User: How does a small protein hold on to a site that combines a strand edge, whose backbone needs hydrogen-bond partners, with oily side chains that need shelter from water? The target is a DUF7149 domain-containing protein from Staphylococcus pseudintermedius.

Target sequence: MMSKEKLNTKAFQEIIAYYLNERLIYKNLEIKKVIITNGLSWFIIEAKEIEKYFFKNKNLIDLVTKFYNNQLSSNKTDFLYSEVIAPEIDKSIEKGITIAHFDLRHALKQGDKIEIKKII

Starting minibinder: GKKSKVPLHIKDEKTGETFDILVKLASKGAKEVMKKIVKQVKKLVKDDKEFDELVKLMKKLIKSFKELD

Co-folded model of the target and the binder:
């Protein structure tokens, strides 16, 4: 499960793949954020961060584009997630990608304010 | 691949601005967790505009995944 201690999970890999598919194949420029949540824990990444660390990576984009156009020898999504996207997630974390996080159990229990405008 | 890859279309009711978000539900029980939060929060938290917006988003997610099941 995705946590502050373990960010590079299948969920993160999947949401990056979904974003890139929308951007590259469907030409969708309207996505502002991606959100990963189990209902209590919420991770939010701005589209500008995904553009910076993933979309501007030409080698990654070439591979992902070929994958969705069926131009690679493997069309298994597990290859895309674990072999193509997961290493780039590690690099993005090392380089300081901004990922907003809150947990409703902790925030509500402690009376903390939730900055919900980052979600919407 | 899960059912959470469809972009959600969001309209900011105050500005009229529209945009998309992508949401991945990261556990099997996420829908049920959100249902409990929406139900219980109406009793416990009032007049918090930021939290009201999160509740609106949760309601959209619950509906979206019900239709995809």
């Amino acid at each position: 499960m995705m946590s502050k201690e373990k960010l590079n999970t299948k969920a993160f890999q999947e949401i990056i793949a979904y974003y890139l598919n929308e951007r590259l194949i469907y030409k969708n420029l309207e996505i502002k954020k991606v959100i990963i949540t189990n209902g209590l824990s919420w991770f939010i990444i701005e589209a500008k961060e995904i553009e910076k660390y993933f979309f501007k990576n030409k080698n990654l984009i070439d591979l992902v584009t070929k994958f969705y156009n069926n131009q690679l020898s493997s069309n298994k999504t597990d290859f895309l997630y674990s072999e193509v996207i997961a290493p780039e997630i590690d690099k993005s974390i090392e380089k300081g990608i901004t990922i907003a996080h809150f947990d409703l159990r902790h925030a509500l229990k402690q009376g903390d304010k939730i900055e919900i405008k980052k979600i919407i | 691949g899960k059912k959470s890859k469809v972009p959600l279309h969001i309209k900011d009711e105050k500005t009229g601005e529209t945009f998309d978000i992508l949401v991945k539900l990261a556990s099997k029980g996420a829908k049920e967790v959100m249902k409990k939060i929406v139900k219980q929060v109406k009793k416990l938290v009032k007049d918090d505009k930021e939290f009201d917006e999160l509740v609106k988003l949760m309601k959209k997610l619950i509906k979206s995944f019900k239709e995809l099941d």

Model: The binder lays its second strand along the target's edge, pairing backbone with backbone, while its helices cover a hydrophobic patch around target Trp42 and Leu104. All structures here, and all verdicts on binding, come from computation rather than measurement. Each mutant is compared with the working design, meaning the best so far, and changes always refer to the binder.

User: What does M58R do in the second helix?

Model: Binder Met58 rests against target Trp42. Replacing it with arginine is expected to reduce affinity sharply. The mutant has no reliable modelled placement, so its contacts are unknown, but burying a charge in this patch is probably costly.

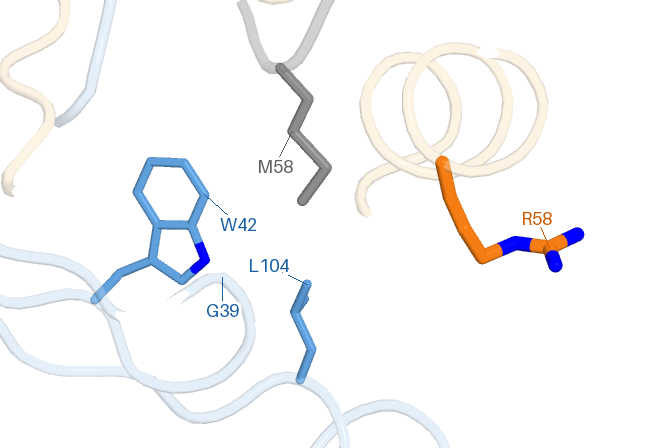
M58R is overlaid on the earlier pose near target Trp42 and Leu104, with the old side chain gray, the new one orange and target residues blue. In every panel, a dashed line is a polar contact in that particular model; the text counts only contacts that most of the models share.

User: And L54M, a turn away?

Model: Binder Leu54 nestles among target Trp42, Phe102, Leu104 and Ile116. Computed binding goes far down, again without a trustworthy pose. Methionine is also hydrophobic, which suggests that leucine's compact, branched shape matters.

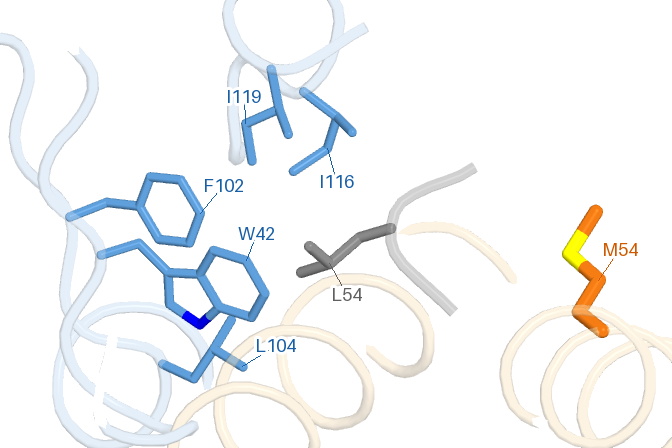
L54M is superimposed on the earlier pose among target Trp42, Phe102, Leu104 and Ile116.

User: What about F51W/E53D in the same helix?

Model: Binder Phe51 contacts target Leu104, Leu108 and Ile114, while Glu53 only grazes target Ile116 and Ile120. The pair is expected to reduce affinity greatly, and the binder cannot be placed with confidence. Tryptophan may be too bulky here, though the changes are not separated.

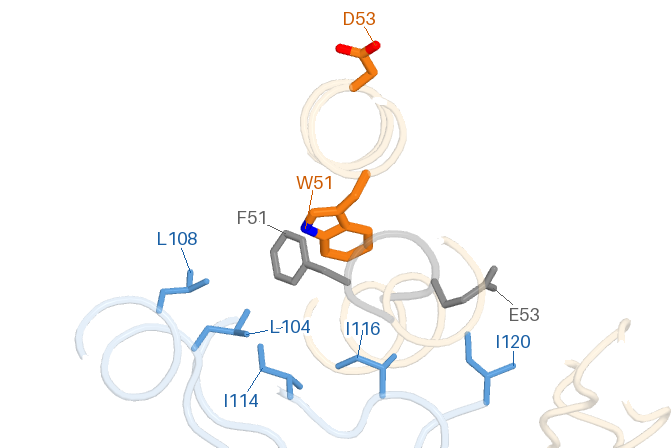
F51W/E53D is laid onto the earlier pose beside target Leu104, Leu108, Ile114 and Ile116.

User: How does K5I/D48N fare?

Model: Lys5, on the binder's first strand, leans on target Tyr18, and loop residue Asp48 has no lasting contact. Computed binding goes up, making this the working design. Ile5 meets target Glu14, Ile15 and Tyr18, Asn48 brushes target Ile114, and further packing appears, including binder Ile21 against target Ile35. Isoleucine plausibly covers the target helix better than lysine does, but either change could contribute.

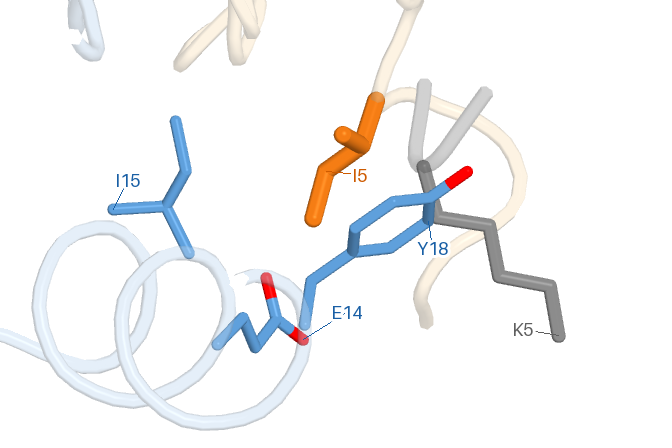
K5I is shown with target Glu14, Ile15 and Tyr18.

User: What happens with M58A/L61V?

Model: Both original residues reach from the second helix to target Trp42. Shortening them is expected to reduce affinity. Neither replacement keeps a steady contact, and binder Val23 and Phe51 also lose some packing. The smaller side chains probably leave the tryptophan ring poorly covered.

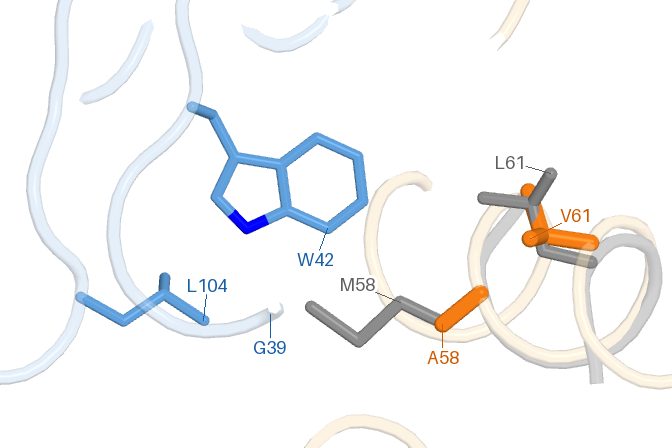
M58A/L61V is shown near target Gly39, Trp42 and Leu104.

User: And K36R/I37T, in the first helix?

Model: Binder Lys36 makes no persistent contact, while Ile37 touches target Leu104. Computed binding is about unchanged, and the working design stays. Arg36 remains unengaged, and Thr37 skims target Gly39, Leu40 and Leu104. These positions appear fairly tolerant.

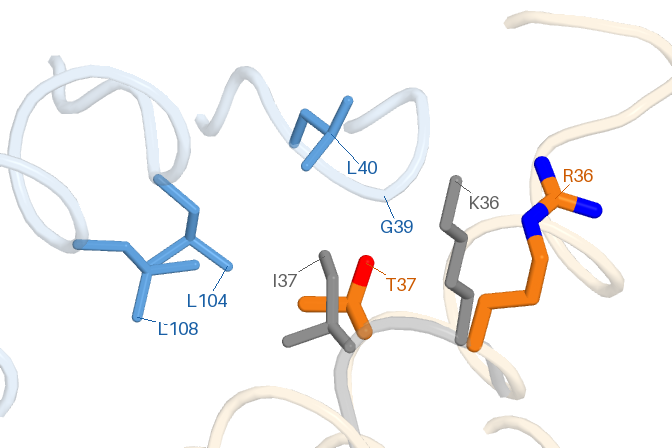
K36R/I37T appears with target Gly39, Leu40, Leu104 and Leu108.

User: What does Q40D do further along that helix?

Model: Binder Gln40 has no regular partner on the target. The change is expected to enhance affinity and is carried forward. Asp40 has no regular partner either, so direct contacts do not explain the gain. A longer-range effect of its negative charge is one possibility.

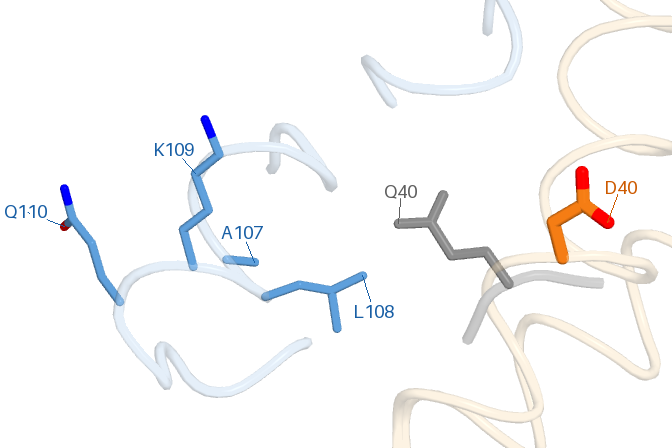
Q40D is drawn with target Ala107, Leu108, Lys109 and Gln110.

User: How about E53V/M58F?

Model: Binder Glu53 lightly touches target Ile120, and Met58 covers target Trp42. Computed binding goes down. Val53 holds no contact, while Phe58 reaches target Trp42 and Leu104, and binder Leu54 loses its packing on both. The rigid ring may displace that neighbor, although the valine could share the blame. A new salt bridge from binder Glu17 to target Lys32 does not make up the difference.

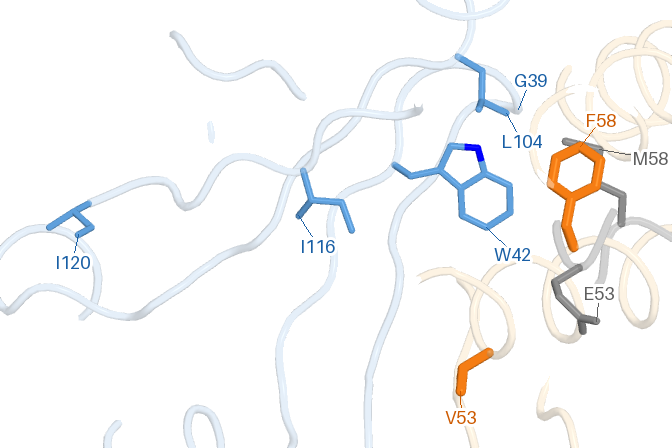
E53V/M58F is shown with target Trp42, Leu104, Ile116 and Ile120.

User: What comes of G1Y/L54F?

Model: Gly1, at the binder's tip, grazes target Glu14, and Leu54 sits against target Trp42, Phe102 and Leu104. This mutant is expected to reduce affinity substantially. Tyr1 finds no stable partner, and Phe54 keeps leucine's neighbors, so the contacts reveal little. Taken with L54M, the result suggests a pocket sensitive to shape, though the tyrosine may also matter.

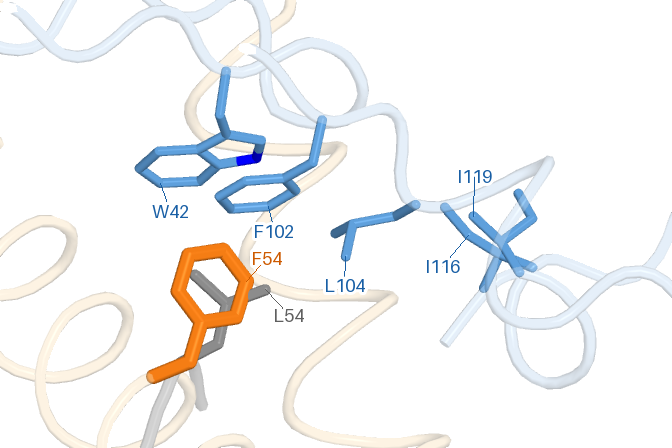
L54F is shown among target Trp42, Phe102, Leu104 and Ile116.

User: And D20L/M58S?

Model: Binder Asp20, in the second strand, pairs its backbone with target Glu30 and Lys32 and lies against Glu30 and Ile31. Binder Met58 contacts target Trp42. Computed binding drops steeply. Leu20 preserves those strand contacts, but Ser58 scarcely reaches the tryptophan. Losing that cover would fit the other mutants lacking Met58, although a cost from removing the aspartate cannot be excluded.

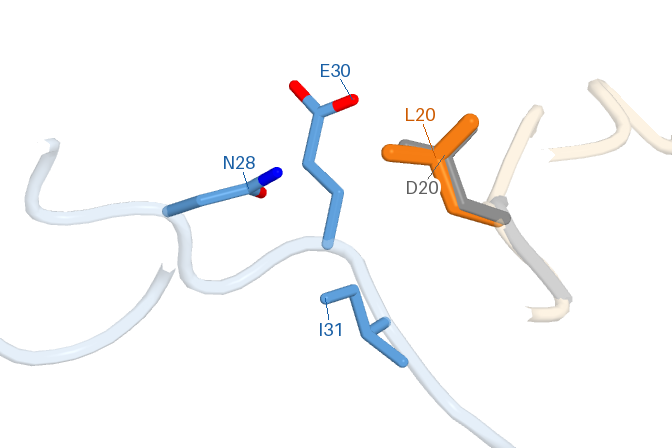
D20L appears beside target Asn28, Glu30 and Ile31.

User: What about I5V/L25F, with a change in each strand?

Model: Binder Ile5 lies against target Glu14 and Tyr18, and Leu25 just brushes target Thr37. Together the changes are expected to reduce affinity by a wide margin. Val5 touches target Ile15 and Tyr18, while Phe25 stays marginal to the interface. Such modest shifts do not explain so large a loss.

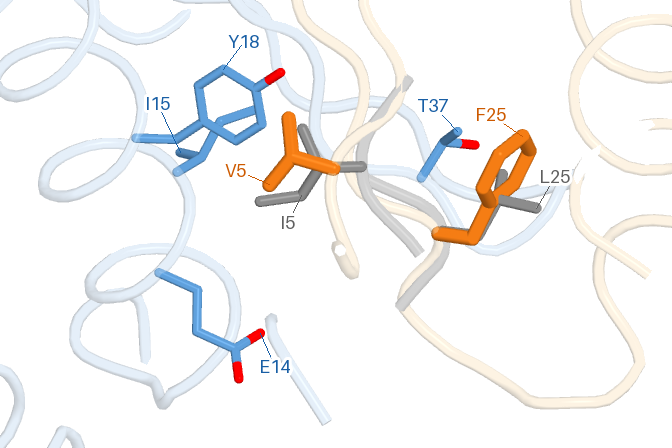
I5V/L25F is drawn with target Glu14, Ile15, Tyr18 and Thr37.

User: How does A26V/V41I turn out?

Model: Ala26, in the loop after the binder's second strand, makes a backbone hydrogen bond with target Thr37. Val41, in the first helix, hardly reaches target Leu108. Here computed binding goes down. Val26 keeps the bond and adds packing on target Thr37 and Asn38, and Ile41 settles against target Leu108, but binder Lys24 loses target Ile15. The added bulk may nudge the strand out of its preferred fit.

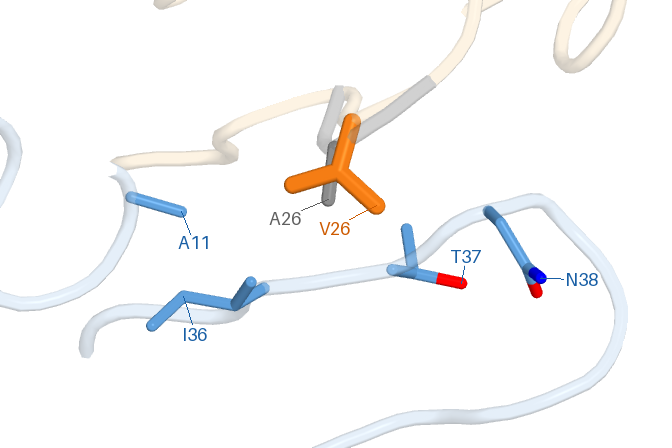
A26V is shown near target Ala11, Ile36, Thr37 and Asn38.

User: What is the effect of P7L/F19Y?

Model: Pro7, in the binder's first strand, skims target Tyr18, and Phe19, in the second, rests on target Lys32. The pair is expected to enhance affinity and joins the working design. Leu7 now contacts target Ile31, which binder Leu22 gives up. Tyr19 stays on the lysine, and binder Asp20 regains a hydrogen bond to target Asn28. Replacing proline restores a backbone NH and adds hydrophobic reach, which may suit this strand, but neither change is tested alone.

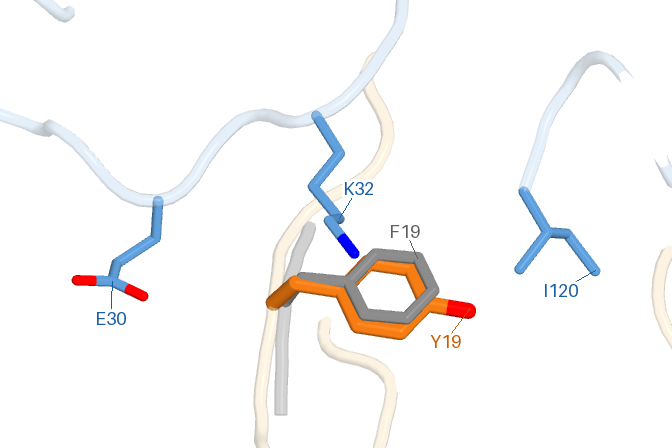
F19Y is shown with target Glu30, Lys32 and Ile120.

User: And A26L/L61I?

Model: Binder Ala26 has its backbone bond to target Thr37, and Leu61 touches target Trp42. Computed binding holds roughly level, so the changes are not adopted. Leu26 keeps the bond and spreads over target Met1, Met2, Ile36, Thr37 and Asn38. Ile61 still meets the tryptophan, while binder Val23 loses target Ile35. Gains and losses may cancel, or the new contacts may be worth little.

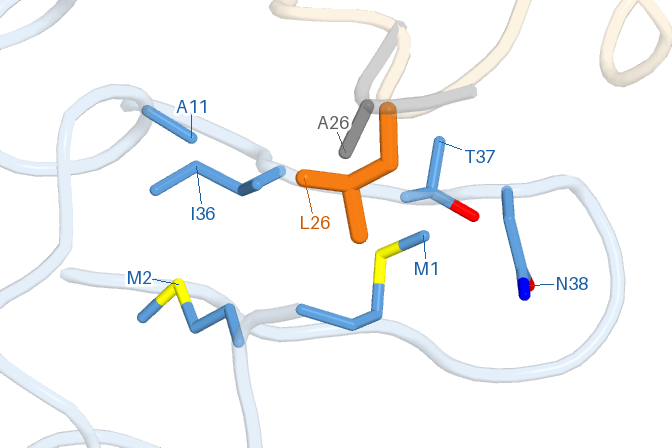
A26L is drawn among target Met1, Met2, Ile36, Thr37 and Asn38.

User: What about A26L/E53K?

Model: Binder Ala26 again starts bonded to target Thr37, and Glu53 grazes target Ile116. This combination is expected to reduce affinity. Leu26 gains much the same packing as before and Lys53 reaches target Ile120, but binder Leu54 loses target Ile116. The charge reversal is the likelier cause, perhaps by disturbing its neighbor, since the previous mutant accommodates Leu26.

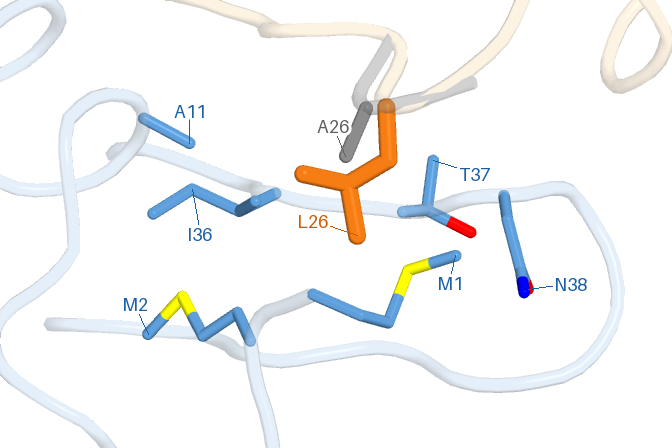
A26L, from A26L/E53K, appears with target Met2, Ile36, Thr37 and Asn38.

User: How does K2N/A26L compare?

Model: Lys2, near the binder's tip, has no settled contact, and Ala26 pairs with target Thr37. Computed binding stays about the same, as does the choice of working design. Asn2 touches target Tyr18, and Leu26 keeps its backbone bond while contacting target Ile36, Thr37 and Asn38. Extra contact from these loops seems to add little.

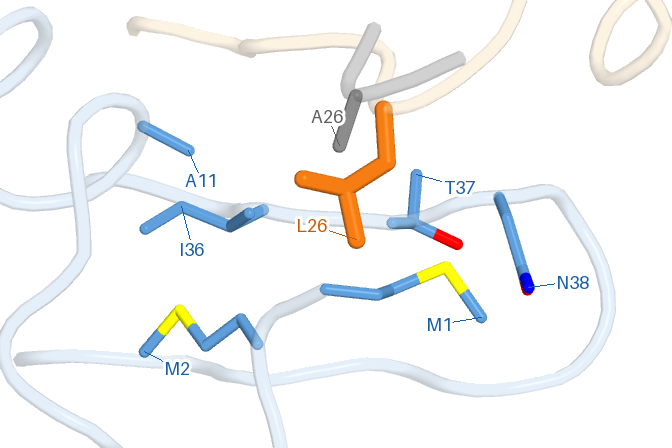
A26L, from K2N/A26L, is shown beside target Ile36, Thr37 and Asn38.

User: Which design is best overall?

Model: It is the one carrying K5I/P7L/F19Y/Q40D/D48N. Its computed binding is far above that of the starting design, and its interface is predicted with confidence.

Final sequence: GKKSIVLLHIKDEKTGETYDILVKLASKGAKEVMKKIVKDVKKLVKDNKEFDELVKLMKKLIKSFKELD

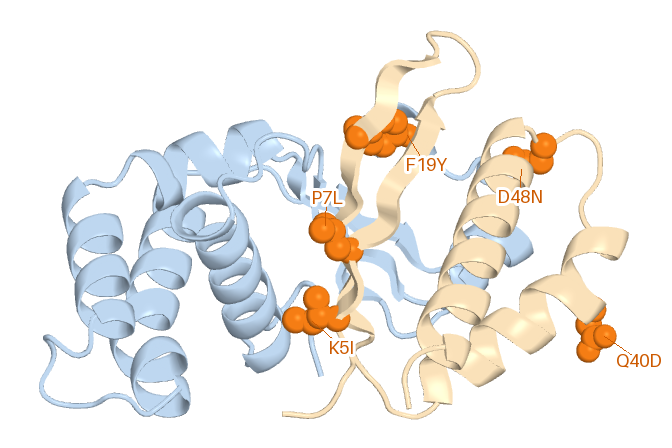
The final complex is shown with the target pale blue, the binder pale orange and the side chains that differ from the start as orange spheres.

User: So what does this target want from a binder?

Model: The predictions favor a strand that pairs through the backbones of binder Asp20, Leu22, Lys24 and Ala26 with the target's edge from Glu30 to Thr37. Along it, the binder has an aspartate at 20 bonding to target Asn28, a hydrophobic residue at 22 against target Ile15, Tyr18 and Tyr19, and a positive charge at 24 for target Glu14.

They also favor closely fitted hydrophobic side chains on the second helix: Phe51 against target Leu104 and Ile114, and Leu54, Met58 and either leucine or isoleucine at 61 around target Trp42. Single changes support Leu54 and Met58 most directly. Aliphatic residues at binder positions 5 and 7 are favored in company with Asn48 and Tyr19, and Asp40 is favored despite having no steady contact.

The predictions argue against charged, small or aromatic residues at 58, methionine or phenylalanine at 54 and, less certainly, a larger ring at 51 or replacing Glu53. Enlarging Ala26 brings no predicted benefit in any combination tried, so preserving the fit around target Trp42 appears to matter more than adding contacts at the margins.